The target was a universal stress protein from Treponema sp., possibly a single domain of it: MNKPLFNRIVVAVNGSQTSIHAAMYGIIMAKTYHLDLKVVYVVDTATIKQLTLSKFFAADEREAYEANLTADGDRYLTYVGDLAKTKGVTAELELRKGAVWSEIITVADDYKADLILLGGRESDETYVPGSTGHRNVVSASRGEIIANAHCSVFVVKQKDIEQLFKIS

The starting design was an 88-residue minibinder: DEEIDEEIEAEEMEMESLMERLFERFARYLREKLEELIEAAGEDEEIVEEMIEEIIEDIELFFDFMENMLEQFFRRIAERMARARERQ

Co-folded model of the target and the binder:
């Protein structure tokens, strides 16, 4: 009896176009191969908690900012959940708070995922003058996940994924 | 449409105010750190170099955070404009 290579997959989303493309890829995989799918969004509270940055926020400013990030995460998770429903896939949705790469690995470990799906390079795909700073943060998180995950990691680079998603 | 424009303008004003306060607080932090660095001048060069590295790291962290905050803000604004177009 052959065991499938993948049974449970996790996709990490952060609101970027490339992360939504990774979610579309994961939904198609889950539909096609009958996989269990979890979608995770991490609210990056670790950066705010760094001593220097926490001194610059008043308590109400920090709370409002974190609430806005959480609302964004809930909205993106709901959006991906709705995308999955259009393909007959029921995805588990999870919002986490903390350091992005470590929370994603923890979610994958707790879910016993066989595969983590990540979005590709966002800033390198589209040149936007003056938007150079986020490139380093995204690369560092992806690199840490690849180096430290306990399952396979797949960086999605399917350029026609939106079209494939519509016809699937 | 006018209702969405008014909401966006209010959010822009709030973001601008927050940014101004964060920049002012960061500027005070930098002045304090530079004063500490000047007072430490002439001491152990390794200590001074570590202080400089910490200041540079704090500058990078602050501006990376500010850029990310603005990107998330503009992404939220763009999505609200897209929803307003769908209602028309």
């Amino acid at each position: 009896m052959n065991k499938p290579l993948f049974n449970r997959i996790v996709v990490a989303v952060n609101g970027s176009q490339t992360s939504i493309h990774a979610a579309m890829y994961g939904i198609i995989m889950a539909k096609t191969y009958h996989l269990d799918l979890k979608v995770v969004y991490v609210v990056d509270t670790a950066t705010i908690k760094q001593l220097t940055l926490s001194k610059f926020f008043a308590a109400d400013e920090r709370e409002a900012y974190e609430a806005n990030l959480t609302a964004d995460g809930d909205r993106y998770l709901t959006y991906v959940g709705d995308l999955a429903k259009t393909k007959g896939v029921t995805a588990e949705l999870e919002l986490r708070k903390g350091a992005v790469w470590s929370e994603i690995i923890t979610v994958a470990d707790d879910y016993k995922a066989d595969l983590i799906l990540l979005g590709g390079r966002e800033s390198d795909e589209t040149y936007v003058p003056g938007s150079t700073g986020h490139r380093n943060v995204v690369s560092a998180s992806r690199g840490e996940i690849i180096a430290n995950a306990h399952c396979s990691v797949f960086v999605v680079k399917q350029k026609d994924i939106e079209q494939l998603f519509k016809i699937s | 449409d006018e209702e969405i424009d008014e909401e966006i303008e209010a959010e822009e004003m709030e973001m601008e105010s927050l940014m101004e306060r964060l920049f002012e607080r960061f500027a005070r932090y930098l002045r304090e750190k530079l004063e500490e660095l000047i007072e430490a001048a002439g001491e152990d060069e390794e200590i001074v170099e570590e202080m400089i590295e910490e200041i540079i790291e704090d500058i990078e962290l602050f501006f990376d955070f500010m850029e990310n905050m603005l990107e998330q803000f503009f992404r939220r604004i763009a999505e609200r404009m897209a929803r307003a177009r769908e209602r028309q």

The site centred on the target's Phe56 and Phe57, in a loop flanked by helices carrying Leu53, Glu61 and Tyr65. The binder's first helix laid Leu22, Phe26 and Tyr29 against this loop, while its Arg21 and Arg25 paired with target Glu61. Its second helix added Leu61, Phe62 and Phe65, then reached target Asp72, Arg75 and Glu122 with charged side chains. No binder here was made or assayed; all structures and outcomes were computed.

## Mutant 1: R25F and R75H

With R25F and R75H in place, predicted binding was far weaker than for the incumbent, the best design so far. No reliable pose emerged. Binder Arg25 had hydrogen-bonded to the target's Phe56 backbone and paired with its Glu61, neither possible for a phenylalanine side chain. Binder Arg75 had paired with target Glu122, so either loss could have mattered.

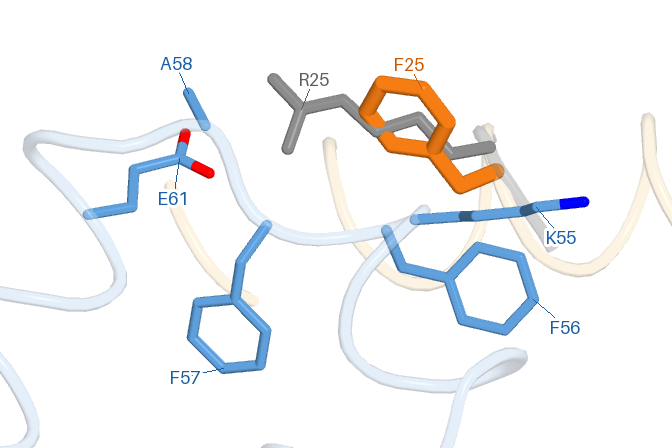
R25F overlaid on the earlier pose near target Phe56, Phe57 and Glu61, with the old side chain gray, the new one orange and target residues blue. In every panel, a dashed line is a polar contact in that particular model; the text goes by what most predictions agree on, which may be fewer bonds.

## Mutant 2: R21L and Y29M

With R21L and Y29M, the binder was expected to bind much less tightly, and its placement was uncertain. Leucine could not keep Arg21's salt bridge to target Glu61, and methionine removed an aromatic partner of target Phe56. Their effects could not be separated.

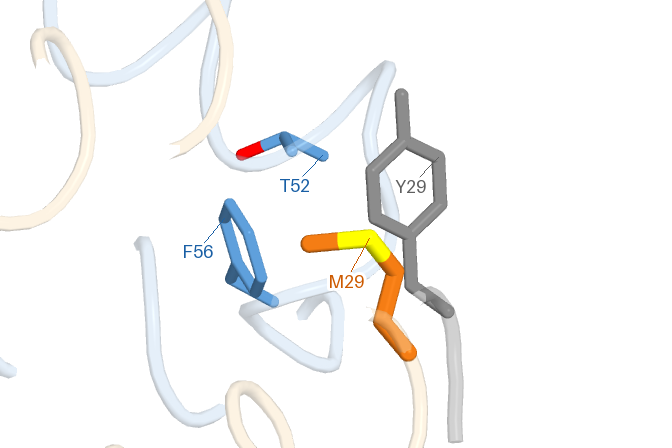
Y29M beside target Thr52 and Phe56.

## Mutant 3: R25I and R76H

I'd call R25I with R76H a heavy loser for predicted binding. Again there was no trustworthy pose. Isoleucine, like phenylalanine, offered no polar group at position 25, while a mostly neutral histidine probably could not sustain binder Arg76's salt bridge to target Asp72.

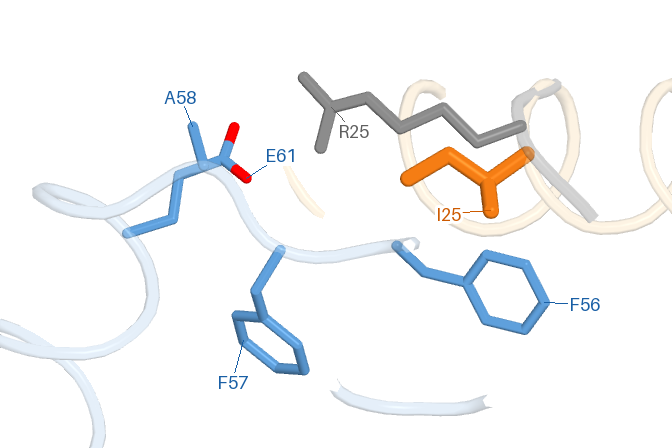
R25I laid onto the earlier pose, near target Phe56, Phe57 and Glu61.

## Mutant 4: L61R and E67H

Carrying L61R and E67H, the binder was predicted to bind worse than the incumbent. Leu61 had rested against target Gln50 and Leu53; arginine kept only Gln50. Position 67 merely lost glancing contacts with target Ser131 and His134, so I suspect the cost lay in putting a charge beside a hydrophobic patch.

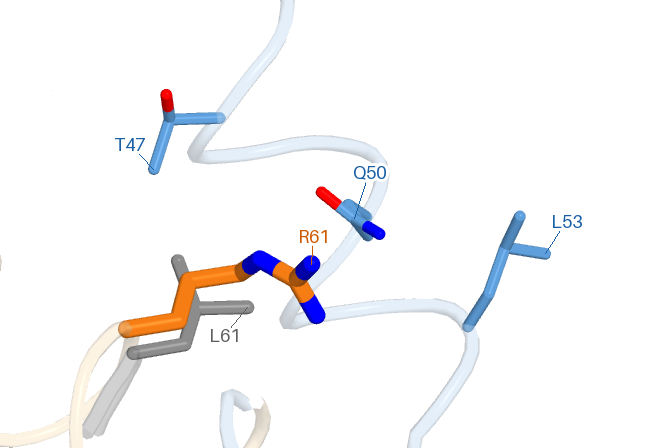
L61R with target Thr47, Gln50 and Leu53.

## Mutant 5: R21K and R25N

With R21K and R25N, the modelled binder ranked far below the incumbent and had no dependable pose. Both arginines that paired with target Glu61 changed at once. Lysine kept the charge and asparagine could still donate hydrogen bonds, but together they may have held that glutamate too loosely.

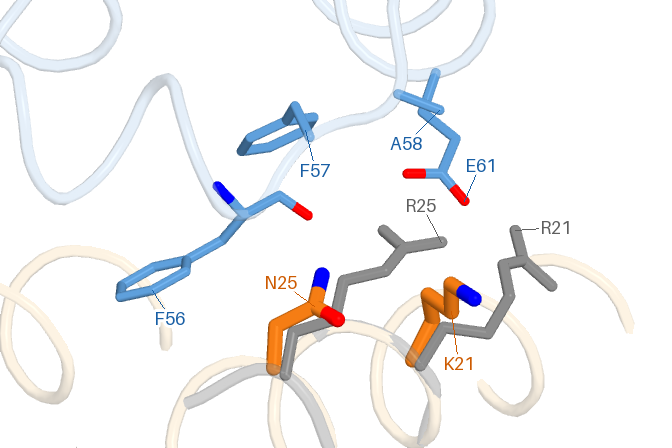
R21K and R25N superimposed on the earlier pose, near target Phe56 and Glu61.

## Mutant 6: R21E and D64T

The mutant with R21E and D64T was predicted to bind less tightly than the incumbent. It could not be placed with confidence. Binder Asp64 had only grazed target Gly133, so the likelier cause was position 21, where an acid replaced the salt-bridge partner of target Glu61.

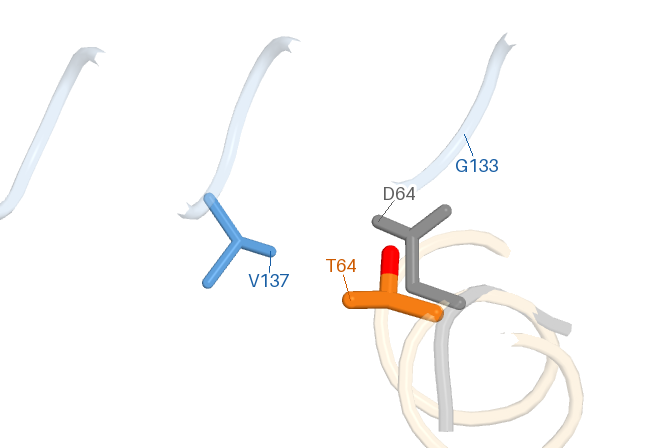
D64T laid onto the earlier pose, near target Gly133 and Val137.

## Mutant 7: N68K

With N68K in place, computed binding was stronger, and this became the incumbent. Binder Asn68 had made no consistent contact, and lysine only brushed target Val138. Elsewhere, binder Gln72 settled against target Leu69. These small changes did not really explain the gain.

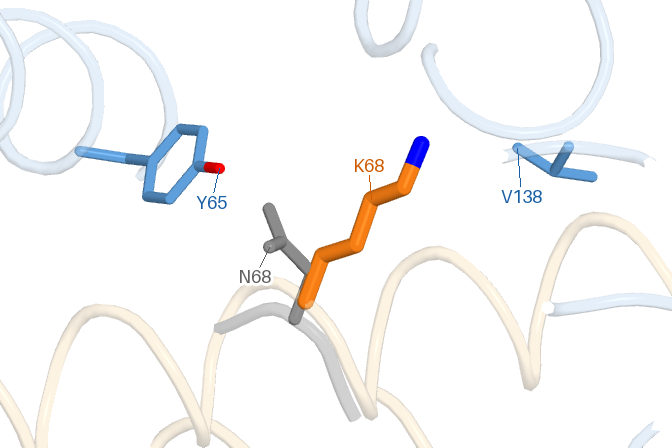
N68K with target Tyr65 and Val138.

## Mutant 8: E60K and R83Y

With E60K and R83Y, the binder was expected to bind less tightly. Binder Glu60 had skimmed target His134, and binder Arg83 had sat near the like-charged target Arg75. Neither replacement made a lasting contact. Removing that repulsion might have been expected to help, and the contacts left the decline unexplained.

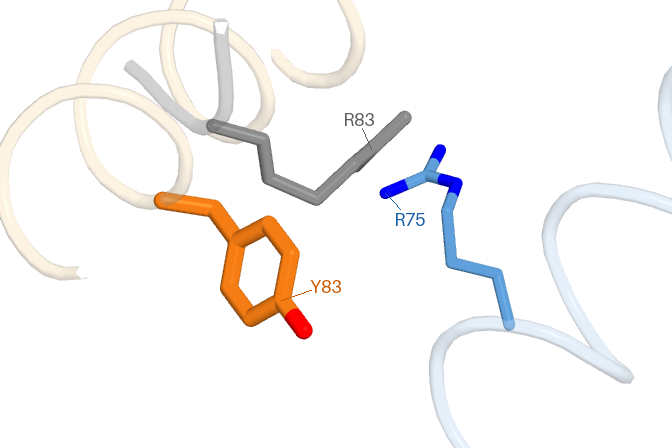
R83Y near target Arg75.

## Mutant 9: L61F and E79T

I'd call L61F with E79T a winner for predicted binding, and both were carried forward. Phe61 kept leucine's contacts with target Gln50 and Leu53 and added Thr52, Phe56 and Val138, suggesting that the ring filled available space. Binder Thr79 still leaned on target Tyr76, but gave up glutamate's hydrogen bond to it and the salt bridge to target Arg75.

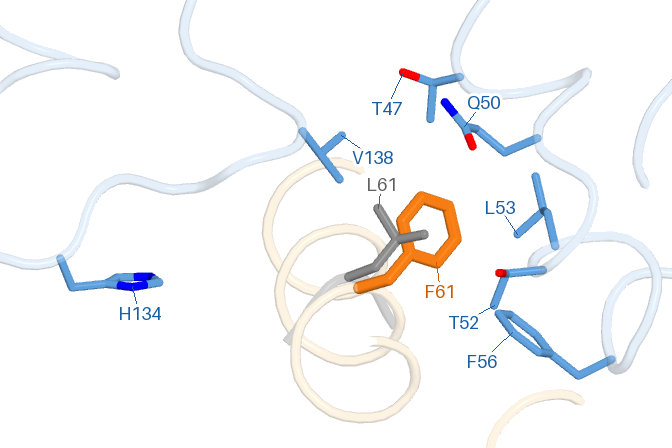
L61F among target Gln50, Thr52, Leu53, Phe56 and Val138.

## Mutant 10: F61L

Carrying F61L, the binder was predicted to bind worse than the incumbent. Leucine fell back to target Gln50 and Leu53, and binder Asp64 lost its hold on target Asn136. Because Thr79 stayed, this reversion isolated the benefit of Phe61, which presumably came from its broader packing.

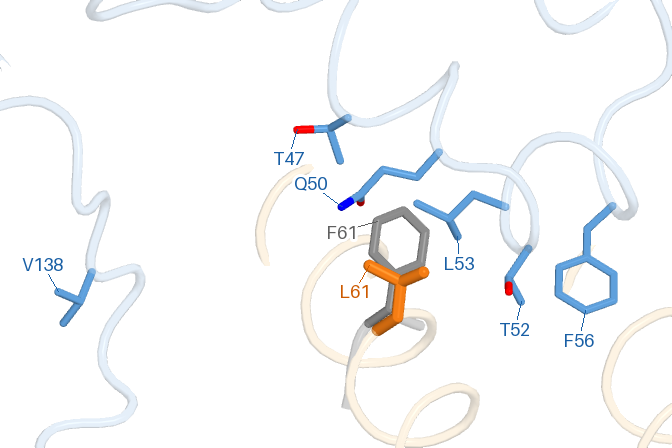
F61L with target Gln50, Thr52, Leu53 and Phe56.

## Mutant 11: R25N and F26L

With R25N and F26L, the modelled binder ranked far below the incumbent, with no credible pose. Both original side chains had lain against target Phe56, and both were shortened; position 25 also lost the charge that paired with target Glu61. The pair did not reveal which mattered more.

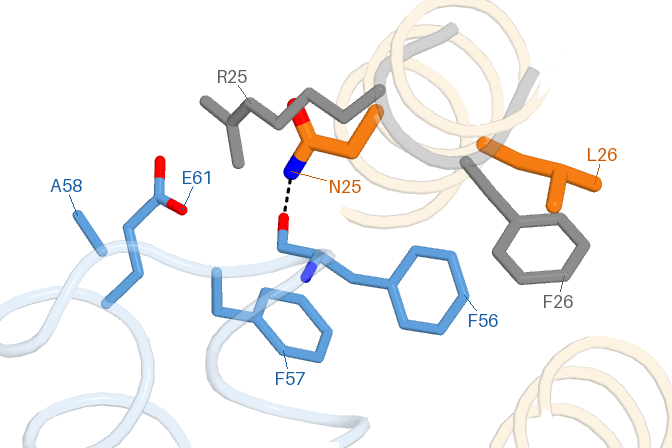
R25N and F26L near target Phe56, Phe57 and Glu61.

## Mutant 12: Q72R

Taken alone, Q72R was predicted to make binding far weaker than the incumbent's. Gln72 had hydrogen-bonded to target Tyr65 and nestled against target Leu69; arginine made only fleeting contact with those two and Asp44. Contacts with target Asn136 and Val138 also disappeared. I infer that a longer, charged side chain fitted poorly here.

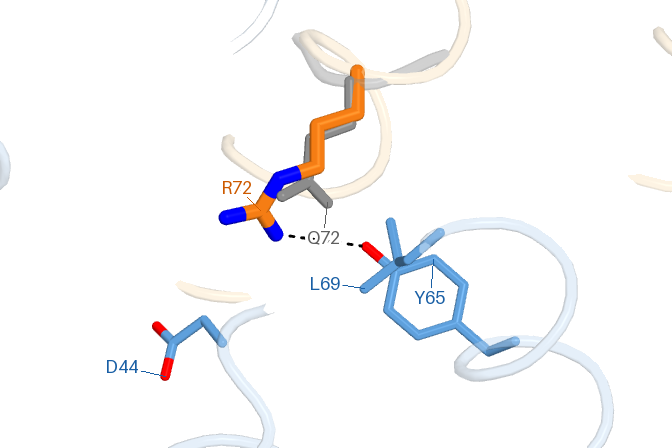
Q72R with target Asp44, Tyr65 and Leu69.

## Mutant 13: F61L and D64N

With F61L and D64N in place, computed binding was weaker than the incumbent's. Leucine again failed to reach target Phe56 and Val138. Binder Asp64 had by now been lying along target Asn136, Val137 and Val138, and asparagine held none of them. Since F61L had been costly alone, D64N's share was unclear.

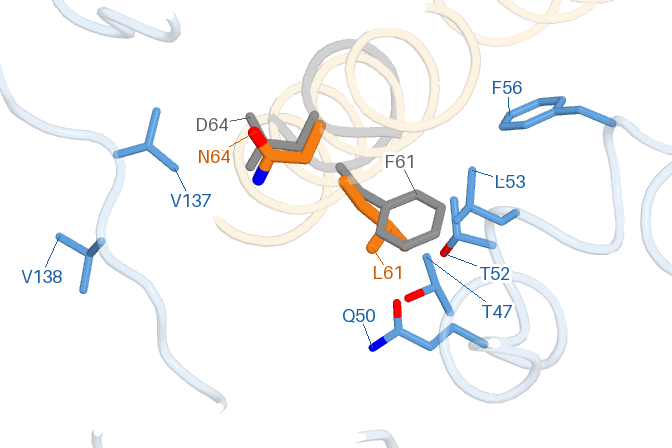
F61L and D64N near target Leu53, Phe56, Val137 and Val138.

## Mutant 14: E7K and R25N

With E7K and R25N, the binder was expected to bind more tightly, and it became the incumbent. Asn25 still touched target Phe56 and hydrogen-bonded to its backbone, and it exchanged the salt bridge to target Glu61 for a hydrogen bond. Position 7 had no persistent contact before or after, but nearby binder Ile8 and Glu11 engaged target Arg75, while contacts with target Asn136 and Val138 lapsed.

Neither mutation could be credited alone. Still, Asn25 was tolerated here, which cast suspicion on its earlier partners, R21K and F26L, although the backgrounds differed.

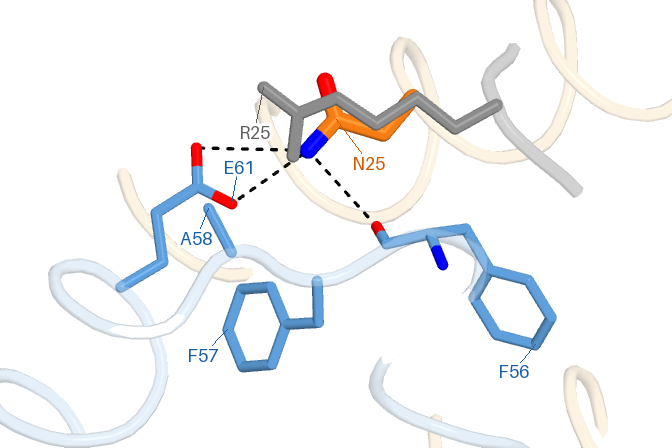
R25N beside target Phe56, Phe57 and Glu61.

## Mutant 15: F61L and F62L

I'd call F61L with F62L a heavy loser for predicted binding. The pose shifted: Leu61 left target Thr52, Leu53 and Phe56 and lay against Thr47, Gln50 and Leu51. Leu62 still touched target Phe56, but binder Met15 and Leu18 lost contacts. Two smaller side chains probably seated the helices less securely.

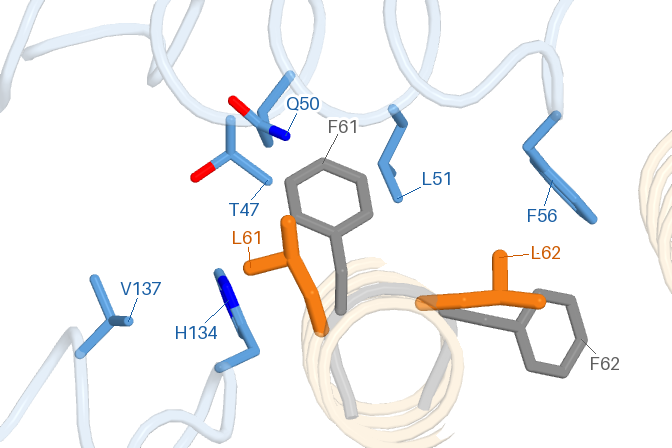
F61L and F62L near target Thr47, Gln50, Leu51 and Phe56, with the old binder laid onto the new pose.

## Mutant 16: F26L and E35R

Carrying F26L and E35R, the binder was predicted to bind far worse than the incumbent, and no convincing pose was found. Binder Glu35 had had no regular target partner, whereas Phe26 had pressed against target Phe56. This second collapse with F26L pointed to the lost ring, without isolating it.

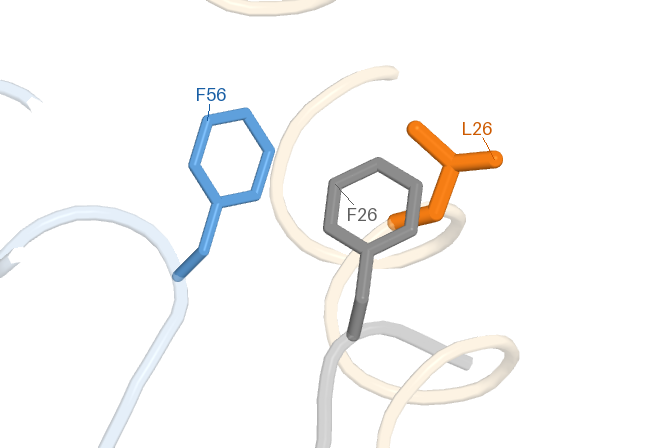
F26L beside target Phe56.

## The final design

The overall best was mutant 14, carrying E7K, R25N, L61F, N68K and E79T. It was predicted to bind far better than the start, with a confidently modelled interface.

Its sequence was: DEEIDEKIEAEEMEMESLMERLFENFARYLREKLEELIEAAGEDEEIVEEMIEEIIEDIEFFFDFMEKMLEQFFRRIATRMARARERQ

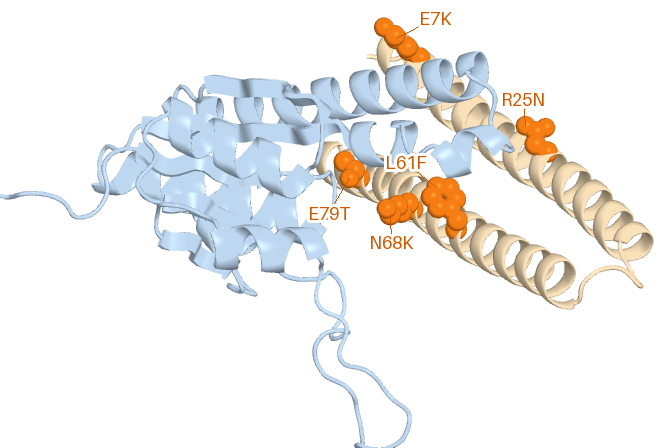
The final complex, with the target pale blue, the binder pale orange and side chains that differ from the start as orange spheres.

## What the target wanted

The predictions favored a hydrophobic, largely aromatic cradle for the target's Phe56, Phe57 and Leu53, built from binder Leu22, Phe26, Tyr29, Phe61, Phe62 and Phe65. The evidence was cleanest for phenylalanine over leucine at 61; support for rings at 26, 29 and 62 came only from paired mutations.

Around that core, they favored Arg21 facing target Glu61, a hydrogen-bond donor at 25 for the target's Phe56 backbone, and glutamine over arginine at 72. Lysine at 68 helped for unclear reasons. Binder Arg75 and Arg76 retained salt bridges to target Glu122 and Asp72, though neither was tested alone. On these predictions, I would avoid shrinking the rings, putting a charge at 61, making 25 nonpolar, or replacing Arg21.